Researcher: The target is a bacterial 2Fe-2S ferredoxin-type domain-containing protein: MFKVVIDPQGLEARLLPGSCLTELEFELYGQESVSFGCKVGACGACVVEVVEGLANLGIKGCDEQRFLETLGYSRETFRLACQCHLNGAVRIRAVSSLHE

The starting minibinder is: SMEDLVYELIRRAERMASQPYSEYVIFHAERIVRILREDLRNGRMSLARFEDFLELAIRHLEASDDPDARKLYDVVMNIYERFRRMQ

The predicted pose of the binder on its target:
């Protein structure tokens, strides 16, 4: 089990190794964490900023990077959570839930 | 009543977690029990929350590649169909 911490509220989830971060929707049911829409990397609902543990989320592909850039999230620390698979502890924050 | 269905789902998921199913099924059965017990303990259970929870669980279990996931899915779906008939 690897720990995922979601800022700013400090929510904690523990997921099986290799889990897609879409599992947060189920694991943290009833709590505001990361929003998911299409789950195939096409809508941008699940954009997160990785505070710690970027290397633990698998490699960002060129298509993911290009899509994030079209949304204005060009830095390496931005990921689509629905495209991430957990390989170690991470700390993230949802970008869409933090914008008003 | 809704509470009867909540307790039944807990009981059936606990039974599945004690059987020799895959790691995926045991993990998710235990997850379902934990979430429902916490909601009951904290007074958060409502018709709307239970419906939303059931639909979420169904969607995740239906998407699974695990060969045993269908068995847990069928339990949750049975509760969901009975819940919907009470509405």
């Amino acid at each position: 089990m690897f720990k995922v911490v979601i800022d700013p509220q400090g929510l904690e989830a523990r997921l099986l190794p290799g889990s897609c971060l879409t599992e947060l929707e189920f694991e943290l049911y009833g709590q505001e964490s990361v929003s998911f829409g299409c789950k195939v990397g096409a809508c941008g609902a699940c954009v997160v900023e990785v505070v710690e543990g970027l290397a633990n989320l698998g490699i960002k592909g060129c298509d993911e990077q290009r899509f994030l850039e079209t949304l204005g999230y060009s830095r390496e620390t931005f990921r689509l959570a629905c495209q991430c698979h957990l390989n170690g502890a991470v700390r993230i924050r949802a970008v869409s839930s933090l914008h008003e | 009543s809704m509470e009867d269905l909540v307790y039944e789902l807990i009981r059936r998921a606990e039974r599945m977690a004690s059987q020799p199913y895959s790691e995926y099924v045991i993990f998710h059965a235990e997850r379902i029990v934990r979430i429902l017990r916490e909601d009951l303990r904290n007074g958060r259970m409502s018709l709307a929350r239970f419906e939303d929870f059931l639909e979420l669980a169904i969607r995740h279990l239906e998407a699974s590649d695990d060969p045993d996931a269908r068995k847990l899915y069928d339990v949750v779906m049975n509760i969901y169909e009975r819940f919907r008939r009470m509405q």

Modeller: All structures here, and all verdicts on whether a swap helps or harms binding, are computed rather than measured.

Researcher: The starting design is our reference until a candidate beats it. Tell me what His28Glu + Arg34Lys + Asp52Asn, in the binder's second and third helices, does to predicted affinity.

Modeller: The start has no reliable placement on the target, so the old residues have no known partners. The swaps lower predicted affinity. This candidate has no reliable placement either, leaving no contacts to explain the drop.

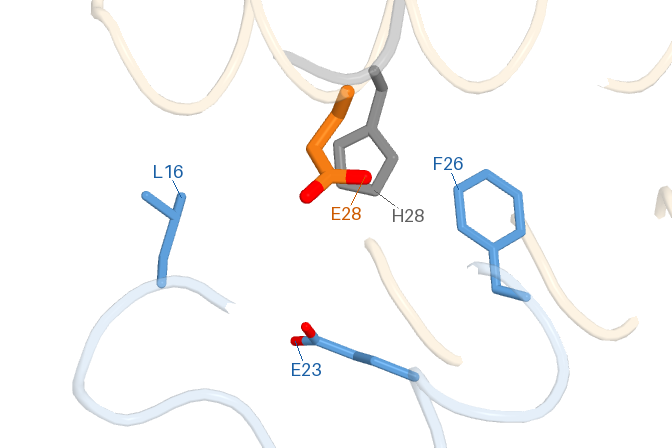
His28Glu near target Leu16, Glu23 and Phe26, with the old side chain gray, the new one orange and target residues blue. Throughout, dashed lines are the polar contacts of just the one model drawn; the description keeps to bonds found in a majority of the models.

Researcher: Try His28Asp + Glu62Ala on the start, in helices two and three. True or false: this changes binding very little.

Modeller: False; predicted binding improves, and this becomes the reference. The binder now settles into a defined position, though its contacts don't say why. Ala62 has no lasting partner, and Asp28 lies near the target's Glu23, a like charge. Removing Glu62 might ease repulsion from an acidic patch, but neither swap is isolated.

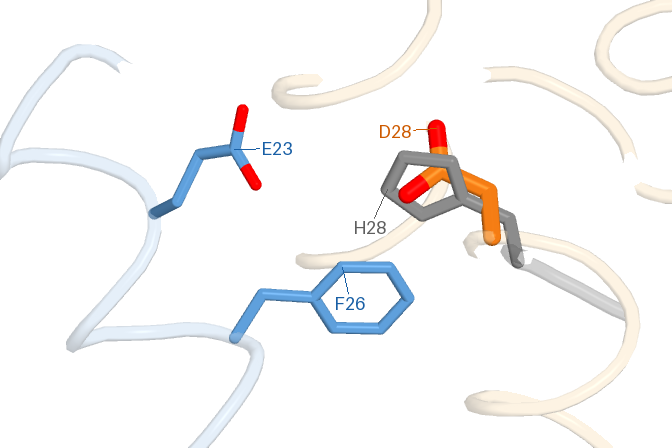
His28Asp beside target Glu23 and Phe26.

Researcher: Binder Arg31, in helix two, forms salt bridges with target Glu23 and Glu27 and rests against Phe26 and Glu27. Is the binder improved by Arg31Tyr?

Modeller: It appears not; predicted binding worsens, and the placement becomes uncertain. Tyrosine offers a ring for packing but no positive charge, which the target's glutamates probably need here.

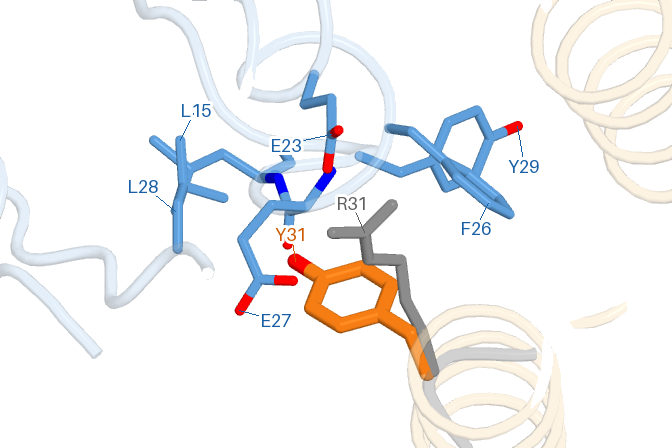
Arg31Tyr overlaid on the reference's pose, with target Leu15, Glu23, Phe26, Glu27, Leu28 and Tyr29.

Researcher: Binder Ser18, in helix one, and Pro20, in the following loop, make no sustained contact with the target. True or false: Ser18Glu + Pro20Asn would boost affinity.

Modeller: False; predicted affinity stays about level, so the reference stands. The new residues don't engage the target either, which probably explains the indifference.

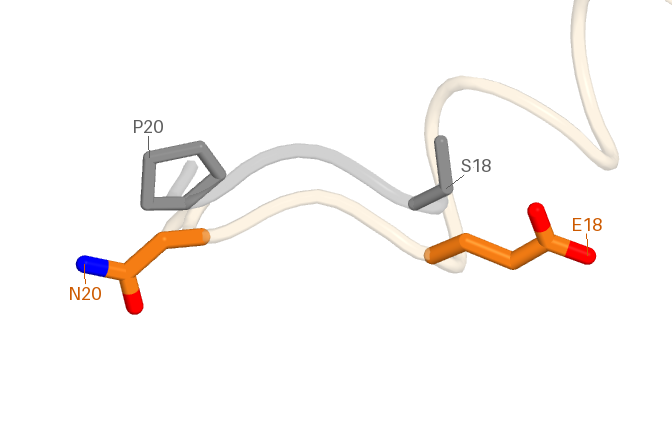
Ser18Glu + Pro20Asn, with no target residue near enough to draw.

Researcher: In binder helix three, Asp52 grazes target Tyr29, Phe53 lies against Phe26 and Tyr29, and Leu56 meets both rings and Glu25. Tighter or looser after Asp52Leu + Phe53Trp + Leu56His?

Modeller: Much looser, by prediction, with no dependable binding position left. Tryptophan may crowd the target's rings, and histidine is more polar than the leucine it replaces. The blame can't be divided among the three swaps.

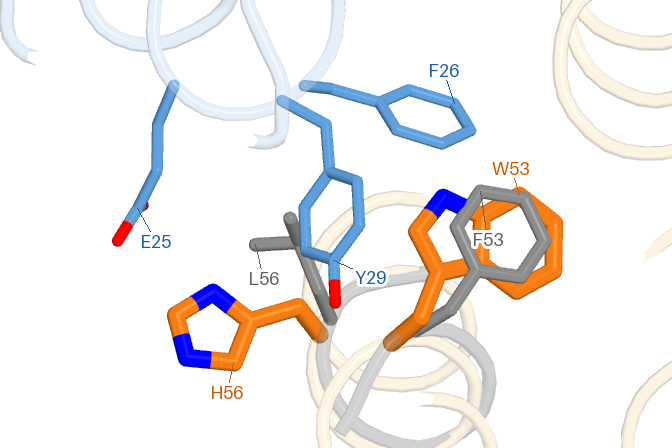
Leu56His and Phe53Trp overlaid on the reference's pose, with target Glu25, Phe26 and Tyr29.

Researcher: Binder Arg34, in helix two, has a salt bridge to target Glu27. What's Arg34Lys alone likely to do to binding?

Modeller: Likely diminish it sharply; the predicted placement is no longer trustworthy. Lysine keeps the charge, so charge alone seems insufficient. Arginine reaches farther, and its flat tip can donate hydrogen bonds in several directions. This swap may also have hurt the first candidate.

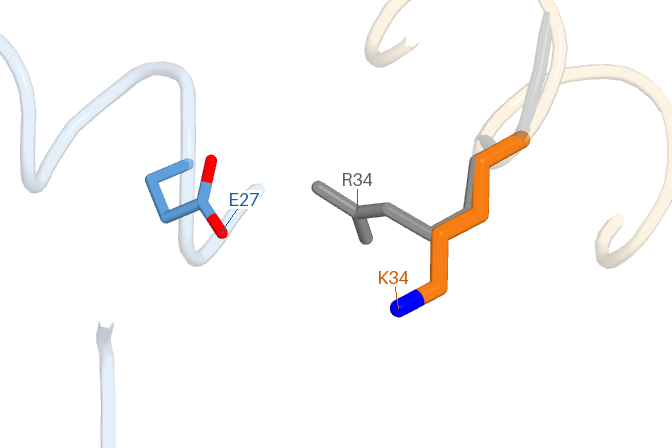
Arg34Lys overlaid on the reference's pose, with target Glu27.

Researcher: Along the same helix, binder Phe27 sits against target Met1 and Leu16, while Glu38 has no regular partner. Tell me what Phe27His + Glu38Arg does to affinity.

Modeller: It raises predicted affinity, and both swaps enter the reference. His27 keeps the Met1 contact but gives up Leu16, and Arg38 hydrogen-bonds to the backbone of target Tyr29. Binder Asp52 also gains a hydrogen bond to Tyr29, while binder His60 loses its contact with target Glu23. A firmer hold on Tyr29 is a plausible reason, though either swap could be responsible.

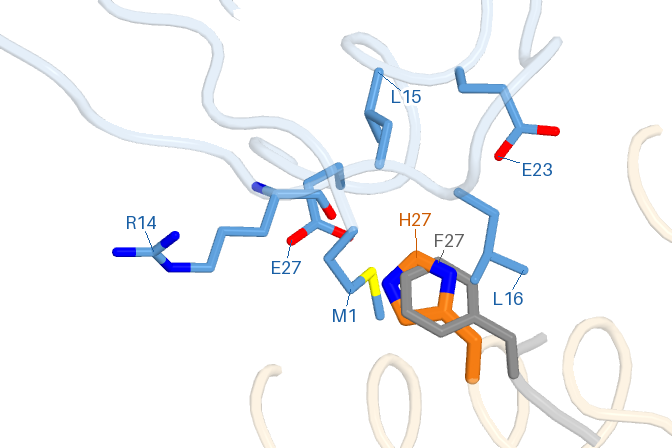
Phe27His with target Met1, Arg14, Leu15, Leu16, Glu23 and Glu27.

Researcher: So binder Arg38 holds the Tyr29 backbone, while Phe53 and Leu56 still cover the target's Phe26 and Tyr29, with Leu56 also reaching Glu25. True or false: Arg38Gln + Phe53Met + Leu56Gln changes binding very little.

Modeller: False; predicted binding deteriorates badly, and the binder has no convincing position. The swaps together remove a positive charge and an aromatic ring and put a polar amide into a greasy contact. Any of these could matter.

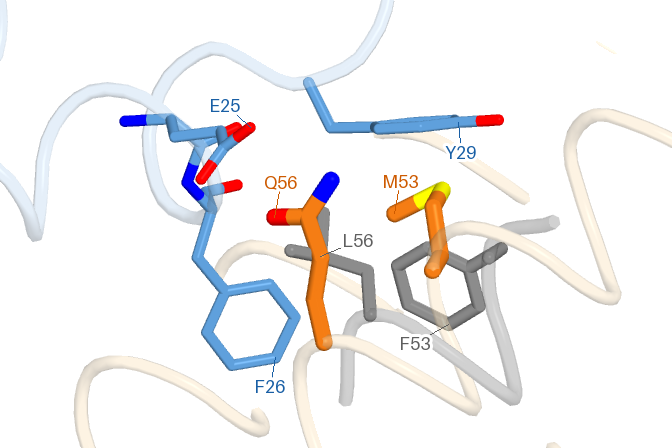
Leu56Gln and Phe53Met overlaid on the reference's pose, with target Glu25, Phe26 and Tyr29.

Researcher: Binder Tyr24, early in helix two, leans on target Leu16. Is the binder improved by Tyr24Ser?

Modeller: It appears so in the predictions, and Ser24 is carried forward. It only brushes Leu16, so extra contact doesn't explain the gain. Perhaps the bulky ring hinders the helix from seating.

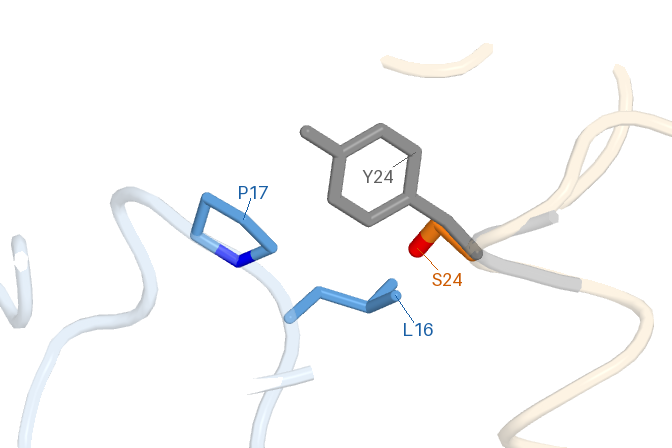
Tyr24Ser near target Leu16 and Pro17.

Researcher: Binder Tyr7, in helix one, and the loop residues Ser46 and Ser64 all lack stable target contacts. True or false: Tyr7Asp + Ser46Asn + Ser64Arg would boost affinity.

Modeller: True, predicted affinity goes up, and all three join the reference. Asp7 and Asn46 remain unengaged, but Arg64 makes a salt bridge with target Glu23, and binder His60 gains a hydrogen bond to target Glu25. The new charge pair is an attractive explanation, although Arg64 isn't tested alone.

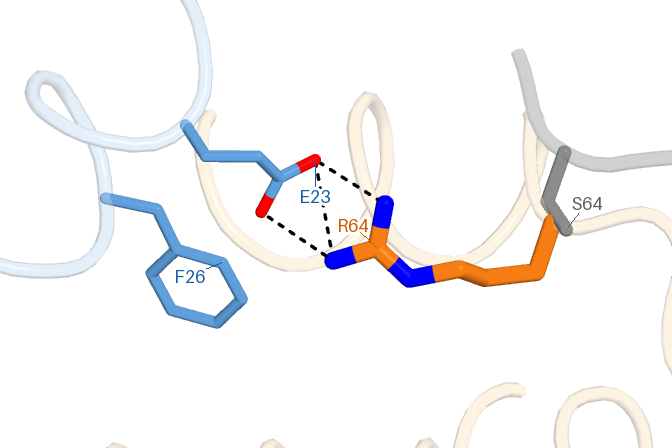
Ser64Arg with target Glu23 and Phe26.

Researcher: Binder Arg31 still bridges target Glu23 and Glu27 and lies along Phe26. Tighter or looser after Arg31Val?

Modeller: Looser, in the model. Valine keeps contact with Phe26 and Glu27 but cannot form salt bridges, and binder His60 loses its bond to Glu25. Binder Asp28 now touches Phe26 and no longer sits close to target Glu23, yet that doesn't compensate. As with tyrosine, packing seems a poor substitute for the charge.

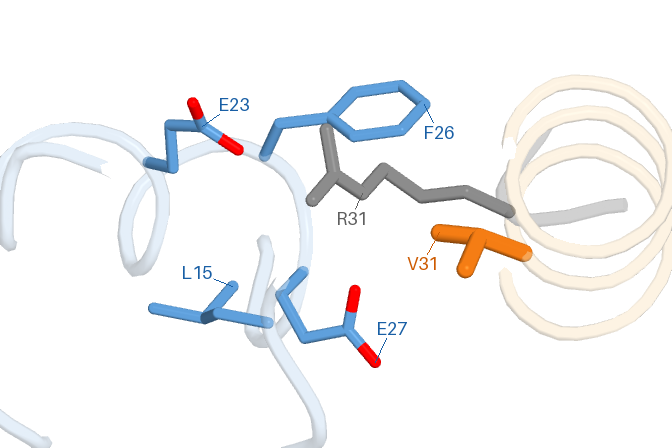
Arg31Val with target Leu15, Glu23, Phe26 and Glu27.

Researcher: Binder Arg38 bonds to the backbone of target Tyr29. Arg49, in helix three, rests on that tyrosine and shares a backbone hydrogen bond with it. What's Arg38Ser + Arg49Met likely to do?

Modeller: Likely diminish binding. Ser38 has no consistent contact, presumably being too short, and Met49 preserves the backbone bond but not the packing. Both loosen the grip around Tyr29, so either may contribute.

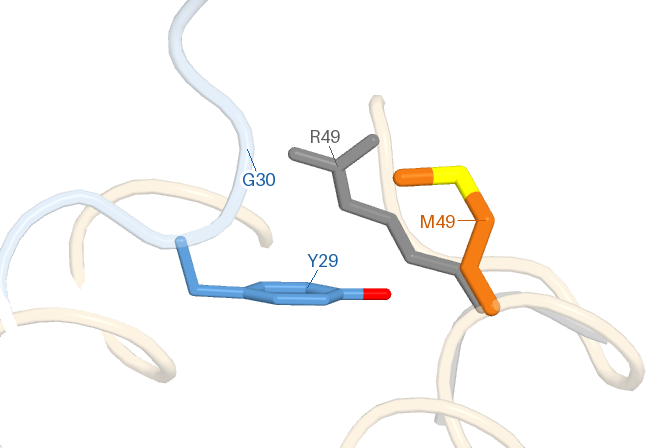
Arg49Met with target Tyr29 and Gly30.

Researcher: Binder Arg34 holds target Glu27 by both side chain and backbone. Asp39, also in helix two, skims Tyr29, and Phe53 contacts Phe26 and Tyr29. Tell me what Arg34Leu + Asp39Leu + Phe53Ile does to affinity.

Modeller: It lowers predicted affinity greatly. Leu34 loses hold of Glu27, Ile53 keeps Tyr29 but not Phe26, and binder Arg31 loses its bridge to target Glu23. Leu39 does settle against Tyr29, and there are small rearrangements near target Leu16 and Glu27. The losses at 34 and 53 seem the likelier causes, consistent with earlier candidates.

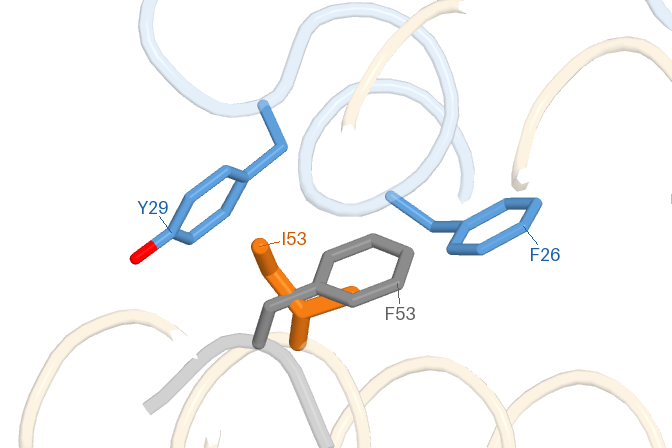
Phe53Ile with target Phe26 and Tyr29.

Researcher: Binder Asp52 sits against target Tyr29 and hydrogen-bonds to it. True or false: Asp52Met changes binding very little.

Modeller: False; computed binding deteriorates. Methionine makes only glancing contact with Tyr29, and binder His27 loses a hydrogen bond it has in the reference to target Glu27. Tyrosine has a polar hydroxyl as well as a ring, and a carboxylate probably suits it better from this position.

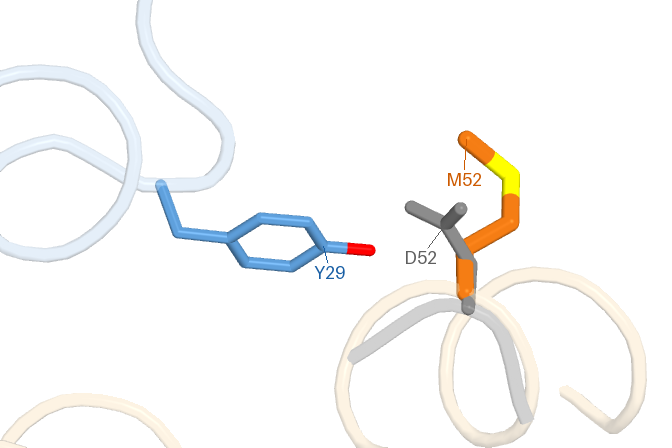
Asp52Met beside target Tyr29.

Researcher: Binder Leu56 nestles against target Glu25, Phe26 and Tyr29. Is the binder improved by Leu56Phe?

Modeller: It appears not; predicted binding hardly changes, and Leu56 stays. Phenylalanine meets the same partners. Binder Asp28 and Ile35 gain contact with Phe26, and Phe53 gains a backbone hydrogen bond with Tyr29, but Arg49 lets go of Tyr29 and Asp52 loses its bond to it. These shifts may cancel out. Set beside the histidine and glutamine candidates, this suggests that being hydrophobic matters more here than exact shape.

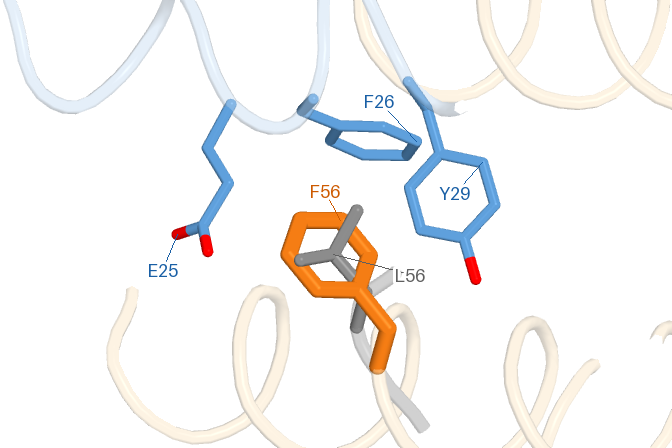
Leu56Phe with target Glu25, Phe26 and Tyr29.

Researcher: Binder Ile32, in helix two, touches target Phe26, while Arg34 grips Glu27 and Arg49 holds Tyr29. True or false: Ile32Leu + Arg34Tyr + Arg49Glu would boost affinity.

Modeller: False; predicted affinity goes down. Leu32 and Glu49 only graze their partners, and Tyr34 has no steady one. Binder Arg31 picks up a bond to the Glu27 backbone but loses its bridge to target Glu23, and Asp52 loses its bond to Tyr29. The loss is probably spread over several sites, so no single swap can be blamed.

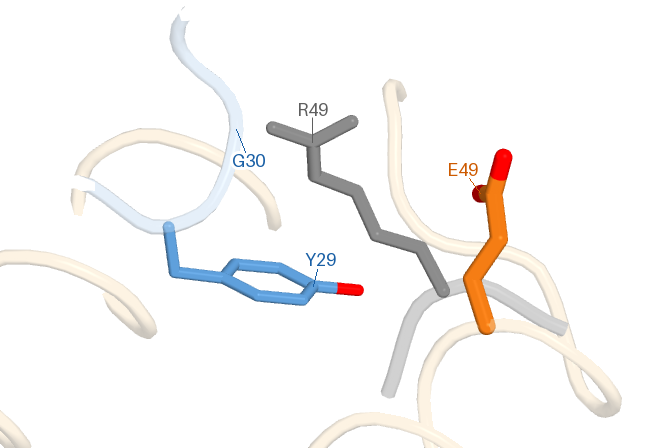
Arg49Glu with target Tyr29 and Gly30.

Researcher: Which design comes out best overall?

Modeller: The reference carrying Tyr7Asp + Tyr24Ser + Phe27His + His28Asp + Glu38Arg + Ser46Asn + Glu62Ala + Ser64Arg. It is predicted to bind far better than the start, with a well-defined interface. Its sequence is: SMEDLVDELIRRAERMASQPYSESVIHDAERIVRILRRDLRNGRMNLARFEDFLELAIRHLAARDDPDARKLYDVVMNIYERFRRMQ

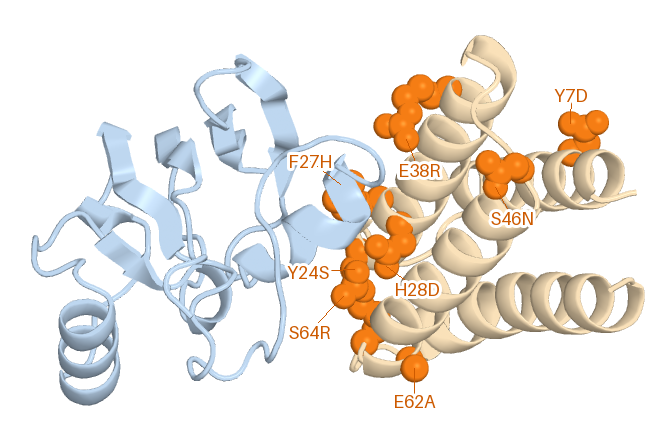
The whole final complex, with the target pale blue, the binder pale orange and side chains that differ from the start as orange spheres.

Researcher: What does this target want from a binder?

Modeller: The predictions favor a hydrophobic patch over target Phe26 and Tyr29, bordered by arginines and other polar groups. Binder Ile32, Ile35, Phe53, Leu56 and Ala57 supply the patch. Position 56 accepts leucine or phenylalanine, while every candidate replacing Phe53 fares much worse, though always with other swaps present.

For the target's Glu23 and Glu27, they favor arginine at binder positions 31 and 34, both supported by single swaps, and probably at 64. Around Tyr29, they favor the hydrogen bonds of Asp52, Arg38 and Arg49. Binder His60 reaches Glu25, His27 reaches Met1, Arg14 and Glu27, and position 24 does better with a small serine than with tyrosine.

They argue against trading those salt bridges or Asp52's hydrogen bond for greasy side chains, putting polar residues at 56, or treating lysine as a stand-in for Arg34.